The binder covered a surface of a bacterial HNH endonuclease signature motif containing protein that runs from a helical face, with exposed nonpolar side chains among basic ones, into a polar stretch of strands and loops. Every structure and binding outcome described here was computed, and none was measured.

Target sequence (possibly one domain of the protein): MNLIDIFTQVKECVYKGNTYSVRDNGAVFRHAKDRIYKNDNYWSFGTLNHKNGYLHLGSARVHRIVALAFLGEPPTQEHIVDHIDTNRQNNRPENLRYLTRLENALLNPLTRQKIIYHCGSIEAFFKNPKIIREKVAVNESQNFQWMRQVSVEEAQNCLKNLEYLFLQRELNTKEHSHKK

Starting minibinder, 63 residues: ELPDDLARRLTPSEQRDARADLRGASSPEDRQYFLDALRDAVAEMARRGRDGDDRDDRDDDRR

Computed backbone of the complex, before any changes:
Amino acid sequence: MNLIDIFTQVKECVYKGNTYSVRDNGAVFRHAKDRIYKNDNYWSFGTLNHKNGYLHLGSARVHRIVALAFLGEPPTQEHIVDHIDTNRQNNRPENLRYLTRLENALLNPLTRQKIIYHCGSIEAFFKNPKIIREKVAVNESQNFQWMRQVSVEEAQNCLKNLEYLFLQRELNTKEHSHKK
Amino acid sequence: ELPDDLARRLTPSEQRDARADLRGASSPEDRQYFLDALRDAVAEMARRGRDGDDRDDRDDDRR
């Protein structure tokens, strides 16, 4: 039995101008348009990009396509797609969720420690996120510079969700490791 | 200076960020704090798995 053919649901979506069929096992099928390209008209889990660890079909990240098909449109264009079990190759829709960039950052321990360094604590950051603007030099890496723009409202919304996001990860990780 | 044991547990991008943080630390106390924090973060990733930052530009070029 080929794993790519083991699924229960299929959906369609349009992602960045291309129509995809999507299986709930994480497989995608890009439909040809005016002509057939090499990544058209076949089922694939995608190809591993060794630089970022994500599965891709051409330049498209497979997890973004799967999330669109099964989770619908993101709440805003700023939302990212997170792998709940932290396995970037597990694109089953139950392993995907939309996070704000801040929520994603606070789940990352490297980023969390950087916030603690600048603000003294995560709680201090949530009370007054503009501390980052005062503490982080403008020549800080691009991976952290965006934190200078976090609003009080965005920080408060993130705080409300954070415990749930960690719990969801812990429960999902245990479930998926048993199914290996 | 990034210890080799920590560097091996980081991606190349994470290593560059860590080295920049250490270089930018204004005192020996701040540098040691960053090293200790880095060790704690690496230990957490070993227990809980590695989180991925999805910093995609939203524009994919298909052709």

At the start, the binder's third helix lay against target Pro109, Leu110, Gln113 and Tyr117, its second helix reached target Leu110 and Lys114, and its highly charged tail ran past target Tyr54, Arg61 and Arg64. In each round, a script made swaps in the best binder so far, called the reference.

## Round 1: Asp17Ala + Glu44Gly

Binder Asp17 had grazed target Ser141 and Asn143, while binder Glu44 rested on target Pro109 and formed a salt bridge with target Arg112. With these swaps, predicted binding ended up far worse. The variant could not be placed reliably. Glycine removes the bridge and tends to destabilize helices, a plausible cause, though neither swap was tested alone.

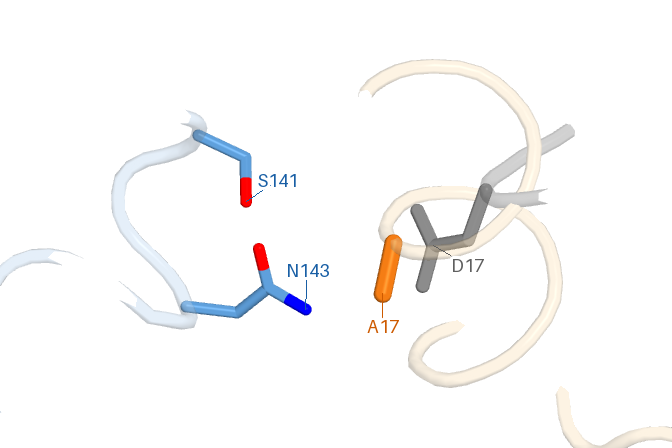
Asp17Ala, with the old side chain gray, the new one orange and target Ser141 and Asn143 blue. Here and below, any dashes link polar atoms that lie close in one sampled model; a bond that most other predictions lack is treated as absent in the text.

## Round 2: Glu44Tyr + Asp56Gln

The binder's bridging Glu44 was replaced along with Asp56, which had brushed target Arg61 and Arg64. The computed result was a loss relative to the reference. The tyrosine lay against target Leu107, Asn108 and Pro109, but the binder shifted, and its Leu10 and Glu14 left target Leu110. The added packing apparently did not repay the lost contacts.

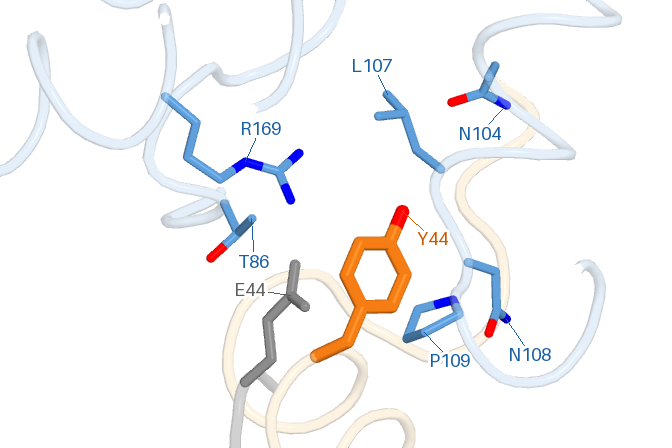
Glu44Tyr near target Leu107, Asn108 and Pro109, with the old binder overlaid on the new pose.

## Round 3: Asp17Ala + Arg39Glu + Glu44Ala

Binder Asp17 and Glu44 changed again, now with Arg39, which had no lasting target contact. The verdict was much poorer predicted binding, and no dependable pose emerged. Alanine suits helices, so the missing bridge to target Arg112 offered a better common explanation for the position 44 results than helix stability did.

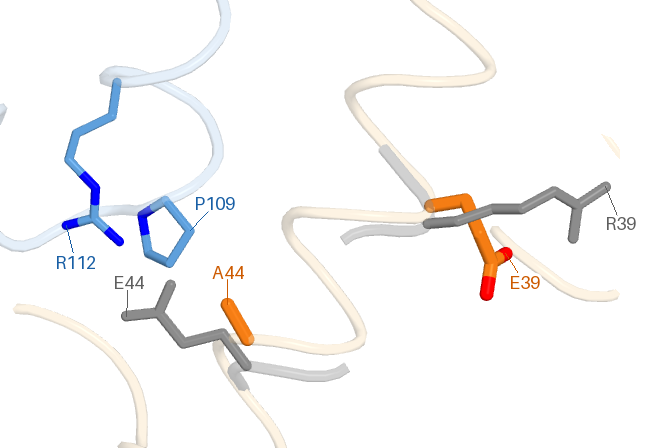
Glu44Ala and Arg39Glu with target Pro109 and Arg112.

## Round 4: Asp21Ala + Asp60Ser

Binder Asp21 had formed a salt bridge with target Lys114 while sitting near the like-charged target Glu140. Binder Asp60 had no steady partner. The pair hurt predicted binding badly and left the pose unresolved. The bridge may have been worth more than relief from the nearby repulsion.

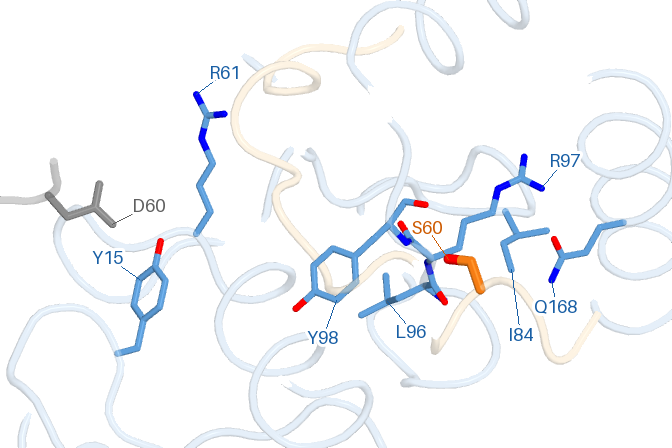
Asp60Ser overlaid on the earlier pose, near target Tyr15, Arg61 and Arg97.

## Round 5: Glu44Met + Arg50Tyr + Asp53Asn

Besides Glu44, the binder gave up Arg50, which had skimmed target Thr86, and Asp53, whose backbone hydrogen-bonded to target Tyr54. Bearing these swaps, it was predicted to bind far less strongly, with no clear placement. Methionine has roughly glutamate's reach but lacks its charge, again suggesting a role for the bridge to target Arg112.

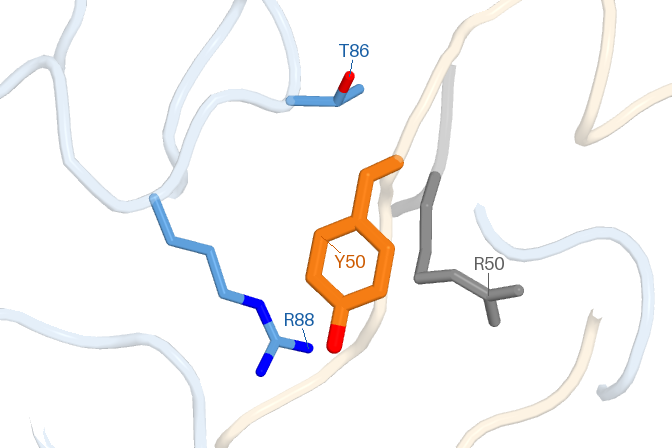
Arg50Tyr overlaid on the earlier pose, beside target Thr86 and Arg88.

## Round 6: Phe34Leu + Asp40Val + Arg48Lys

On the binder's third helix, Phe34 had no steady contact, Asp40 grazed target Gln113, and Arg48 bridged to target Glu170 while lying near the positive target Arg112. Predicted binding ended up better, and this variant became the reference.

The leucine packed against target Tyr117, the valine met target Gln113, and the lysine's backbone hydrogen-bonded to target Thr86. Closer nonpolar packing and less charge repulsion could both have contributed.

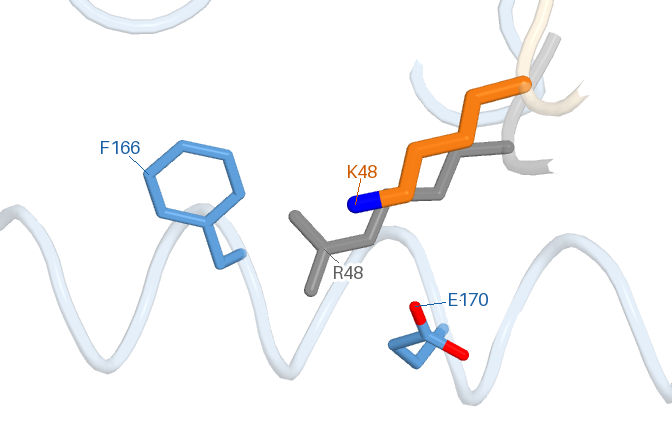
Arg48Lys with target Phe166 and Glu170.

## Round 7: Leu34Val + Gly52Arg

Binder Leu34 had rested on target Tyr117, and the backbone of binder Gly52 had hydrogen-bonded to target Tyr54 and Asp82. The computed result was a large loss against the reference, without a reliable pose. Valine may have been too short to maintain the packing, or arginine may have fitted poorly near the positive target Arg88.

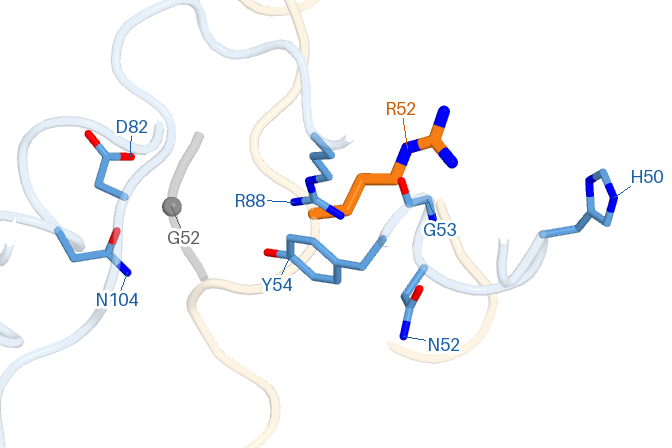
Gly52Arg overlaid on the earlier pose, among target Tyr54, Asp82, Arg88 and Asn104.

## Round 8: Asp17Pro + Tyr33Phe

In this reference, binder Asp17 hydrogen-bonded to target Asn143, and binder Tyr33 leaned on target Tyr117. The prediction was far worse binding. The phenylalanine still met target Tyr117 and added target Ile116, whereas the proline only brushed target Lys114 and Ser141. Proline seemed the likelier cause, since it gave up the hydrogen bond and can distort a helix.

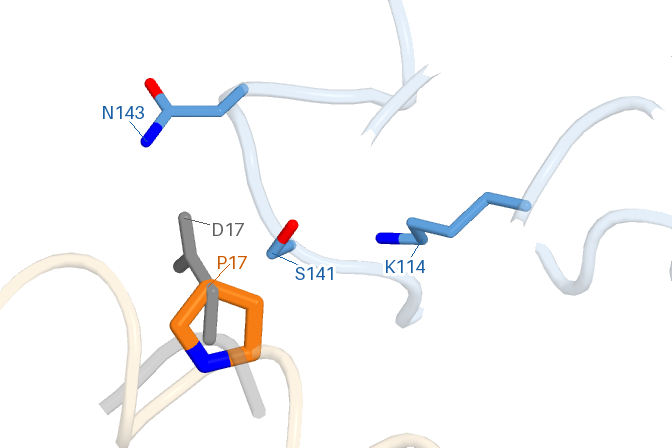
Asp17Pro with target Lys114, Ser141 and Asn143.

## Round 9: Gly49Asn + Asp53Glu

Binder Gly49 had scarcely reached target Thr86. Binder Asp53 had hydrogen-bonded to target His63, packed against it and target Ile80, and bridged to target Arg64. These swaps hurt modelled binding.

The asparagine settled on target Thr86. The glutamate kept target Arg64 and Ile80 and bonded to the backbone of target Val81, but lost target His63. Its extra carbon may have spoiled the fit despite the unchanged charge.

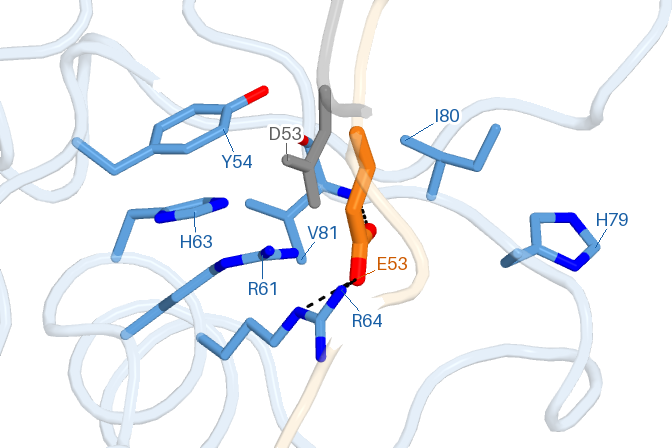
Asp53Glu among target His63, Arg64, Ile80 and Val81.

## Round 10: Leu10Pro + Arg62Gln

Binder Leu10 had packed against target Leu110, while binder Arg62 had no persistent contact. Carrying both swaps, the binder was expected to bind much less strongly, and its position was uncertain. Proline probably covered the target leucine less well and may also have reshaped the binder's loop.

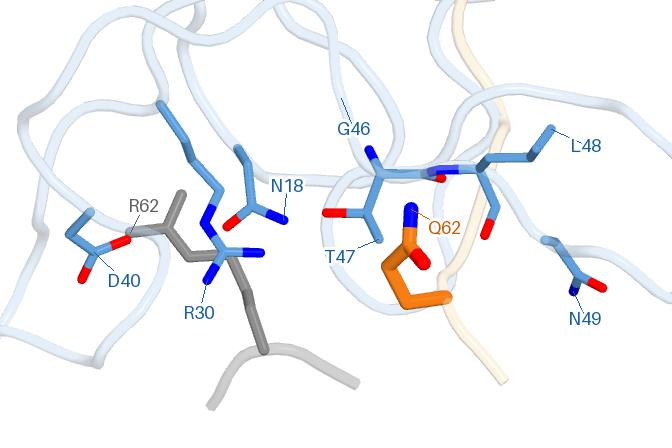
Arg62Gln overlaid on the earlier pose, near target Asn18, Arg30 and Asp40.

## Round 11: Ala41Trp + Arg63Gln

Binder Ala41 had nestled against target Pro109 and Leu110. Binder Arg63 had touched target Lys33 and Tyr37 and bridged to target Asp40, despite nearby positive charges. Predicted binding ended up far worse, with no trustworthy pose. A space that fitted alanine's methyl group probably could not hold tryptophan.

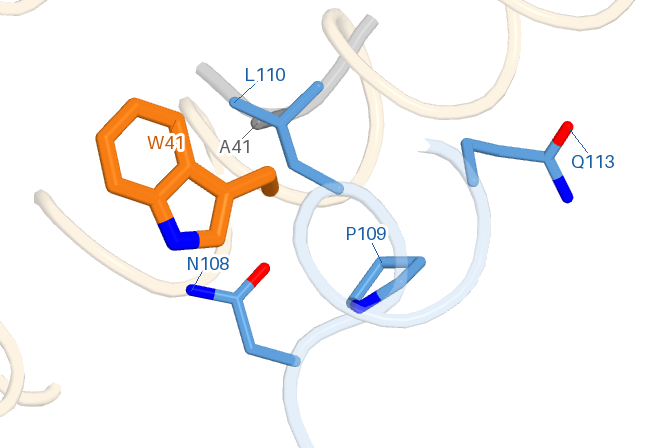
Ala41Trp with target Asn108, Pro109, Leu110 and Gln113.

## Round 12: Glu14Ala + Asp17Tyr + Leu34Tyr

Binder Glu14 and Leu34 had lain against target Leu110 and Tyr117 respectively, and binder Asp17 had bonded to target Asn143. The calculation returned a large loss relative to the reference. With contacts on two helices altered and no settled pose, the cause could not be assigned.

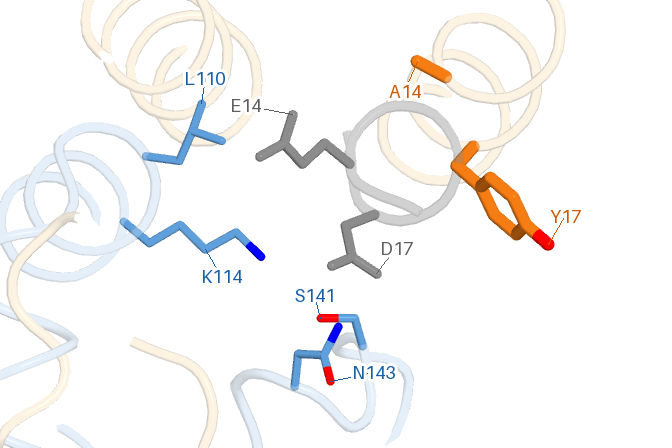
Asp17Tyr and Glu14Ala overlaid on the earlier pose, with target Leu110, Lys114, Ser141 and Asn143.

## Round 13: Asp51Gln + Gly52Asn

Binder Asp51 had bridged to target Arg169, packed against target Leu107 and Asn108, and bonded to the latter's backbone. Binder Gly52 had made backbone hydrogen bonds to target Tyr54 and Asp82. The verdict was better predicted binding, and both swaps entered the reference.

The glutamine kept the packing on target Leu107 and Asn108 and hydrogen-bonded to target Asp82, Asn104 and Arg169. The asparagine's backbone also bonded to target Asn104. A neutral amide both donates and accepts hydrogen bonds, which likely suited a site holding an acid as well as a base.

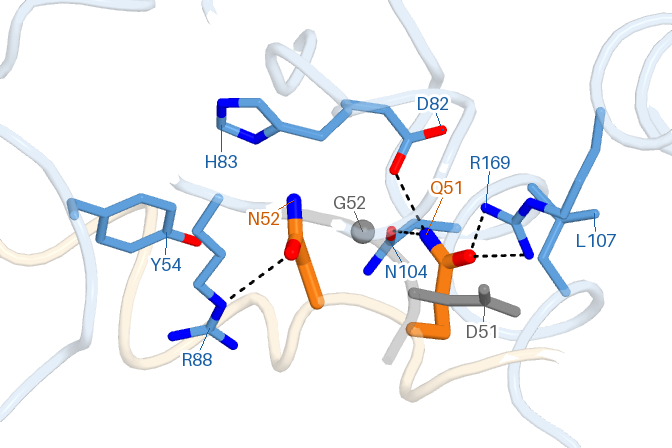
Asp51Gln and Gly52Asn among target Tyr54, Asp82, Asn104, Leu107 and Arg169.

## Round 14: Lys48Gln + Arg55Val

By now binder Lys48 only grazed target Thr86 and Glu170, and binder Arg55 lay on target Asn143. This pair helped predicted binding and was carried forward.

The pose shifted. The glutamine bonded to the backbone of target Leu107 and, through its own backbone, to target Thr86. The valine's backbone bonded to target Arg64, and binder Asp53 gained contacts with target Tyr54 and Arg61. Shedding two positive charges may have let the tail settle on this arginine-rich surface.

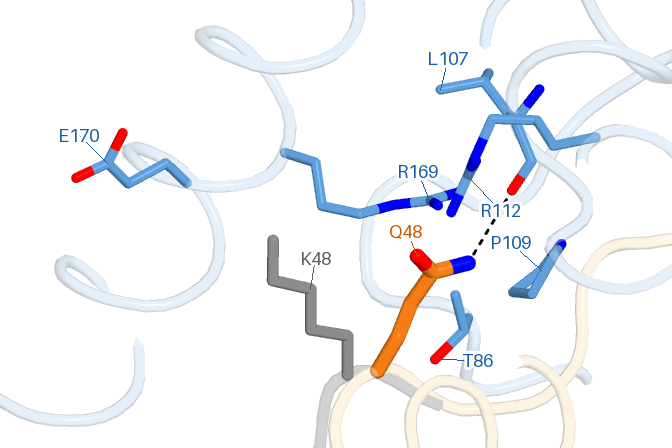
Lys48Gln with target Thr86, Leu107, Arg112 and Glu170.

## Round 15: Leu34Tyr + Asp57Val

Binder Leu34 had rested on target Tyr117. Binder Asp57 had bridged to target Arg64 and hydrogen-bonded to target Tyr15 and Lys16, the latter through its own backbone. Bearing these swaps, the binder was modelled as binding less strongly.

The tyrosine retained the packing, but the valine only skimmed target Arg64, and binder Asp53 and Val55 lost contacts too. Although binder Asp59 gained a bridge to target Lys16, the tail had probably lost an anchor.

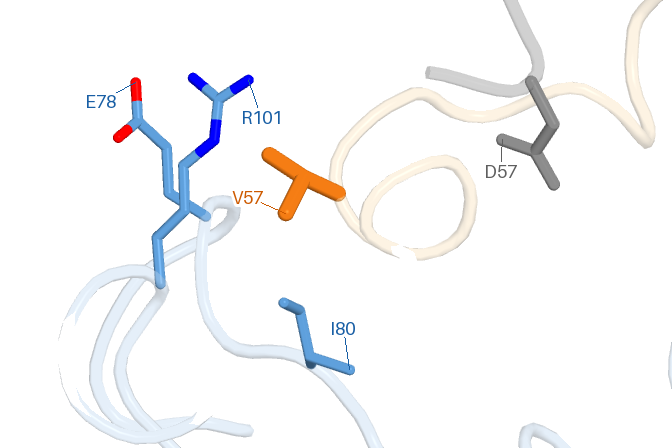
Asp57Val near target Glu78, Ile80 and Arg101, with the old binder overlaid on the new pose.

## Round 16: Gln51Asp + Asn52Gly

These swaps restored two starting residues. Binder Gln51 had bonded to target Asp82, Arg88, Asn104 and Arg169, while binder Asn52 lay on target Tyr54 and bonded to target Val81, His83 and Asn104. Predicted binding ended up far worse.

The aspartate bridged to target Arg169 and touched target Thr86, but the glycine made only glancing contacts, and neighbouring binder residues lost partners. The salt bridge apparently could not replace the amides' network.

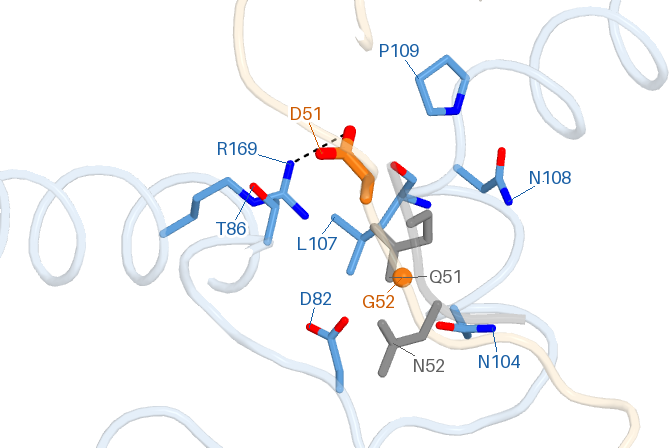
Gln51Asp and Asn52Gly with target Asp82, Thr86, Asn104 and Arg169.

## Round 17: Asn52Tyr + Arg62Asn + Arg63Asp

Binder Asn52 had held the contacts just described, while binder Arg62 and Arg63 brushed the area around target Arg30 and Tyr37. The computed result was a large loss against the reference.

In a shifted pose, the tyrosine lay by target Thr86, Leu107 and Pro109, and both new terminal residues grazed target Ser59. Target Asp82 lost its bond to binder Gln51 and had the like-charged binder Asp53 nearby. The ring probably did not fit asparagine's site and displaced the tail.

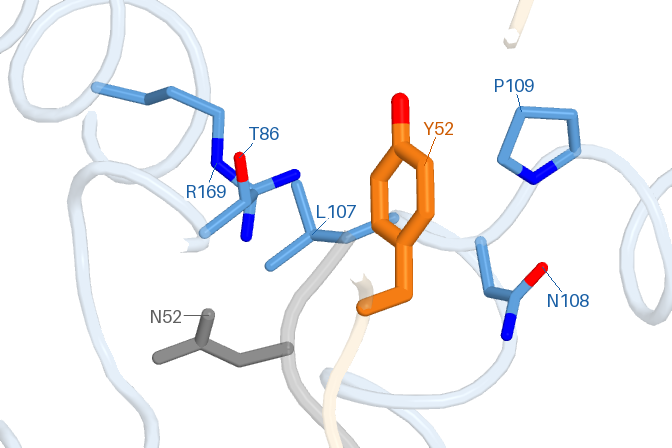
Asn52Tyr near target Thr86, Leu107, Pro109 and Arg169, with the old binder overlaid on the new pose.

## The resulting design

The best design came from round 14 and was predicted to bind far better than the start, with a confidently modelled interface. It carried Phe34Leu + Asp40Val + Arg48Gln + Asp51Gln + Gly52Asn + Arg55Val.

Final sequence: ELPDDLARRLTPSEQRDARADLRGASSPEDRQYLLDALRVAVAEMARQGRQNDDVDDRDDDRR

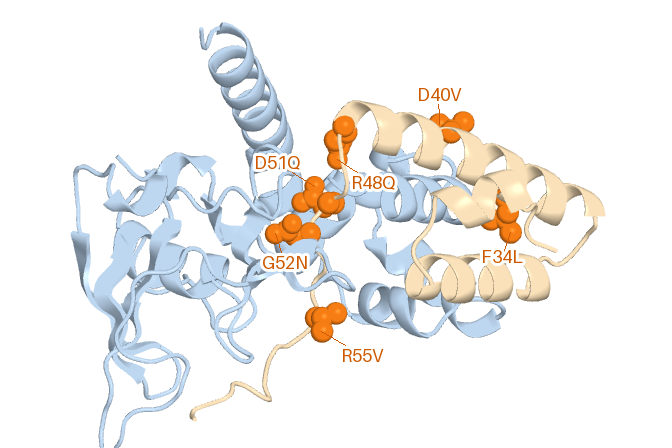
The whole final complex, with the target pale blue, the binder pale orange and side chains that differ from the start as orange spheres.

## What this target wants

Every round combined swaps, so preferences at single positions remain inferences. On the helical face, the predictions favored nonpolar cover for the target's Pro109 and Leu110 patch, supplied by binder Leu10, Met45 and a small Ala41. They also favored binder Leu34 against target Tyr117 and binder Val40 against target Gln113, with acids at binder positions 21 and 44 pairing with target Lys114 and Arg112.

On the polar stretch, the predictions favored neutral amides at binder positions 48, 51 and 52, with the Gln51 and Asn52 pair best supported because it was tested in both directions. Beyond them, they favored an uncharged residue at binder position 55 and aspartates at 53, 54 and 57, facing target Arg61, Arg101 and Arg64 respectively.

The predictions argued against proline at binder positions 10 and 17, bulky side chains at 41 and 52, and removal of the acids at 17, 21, 44 and 57.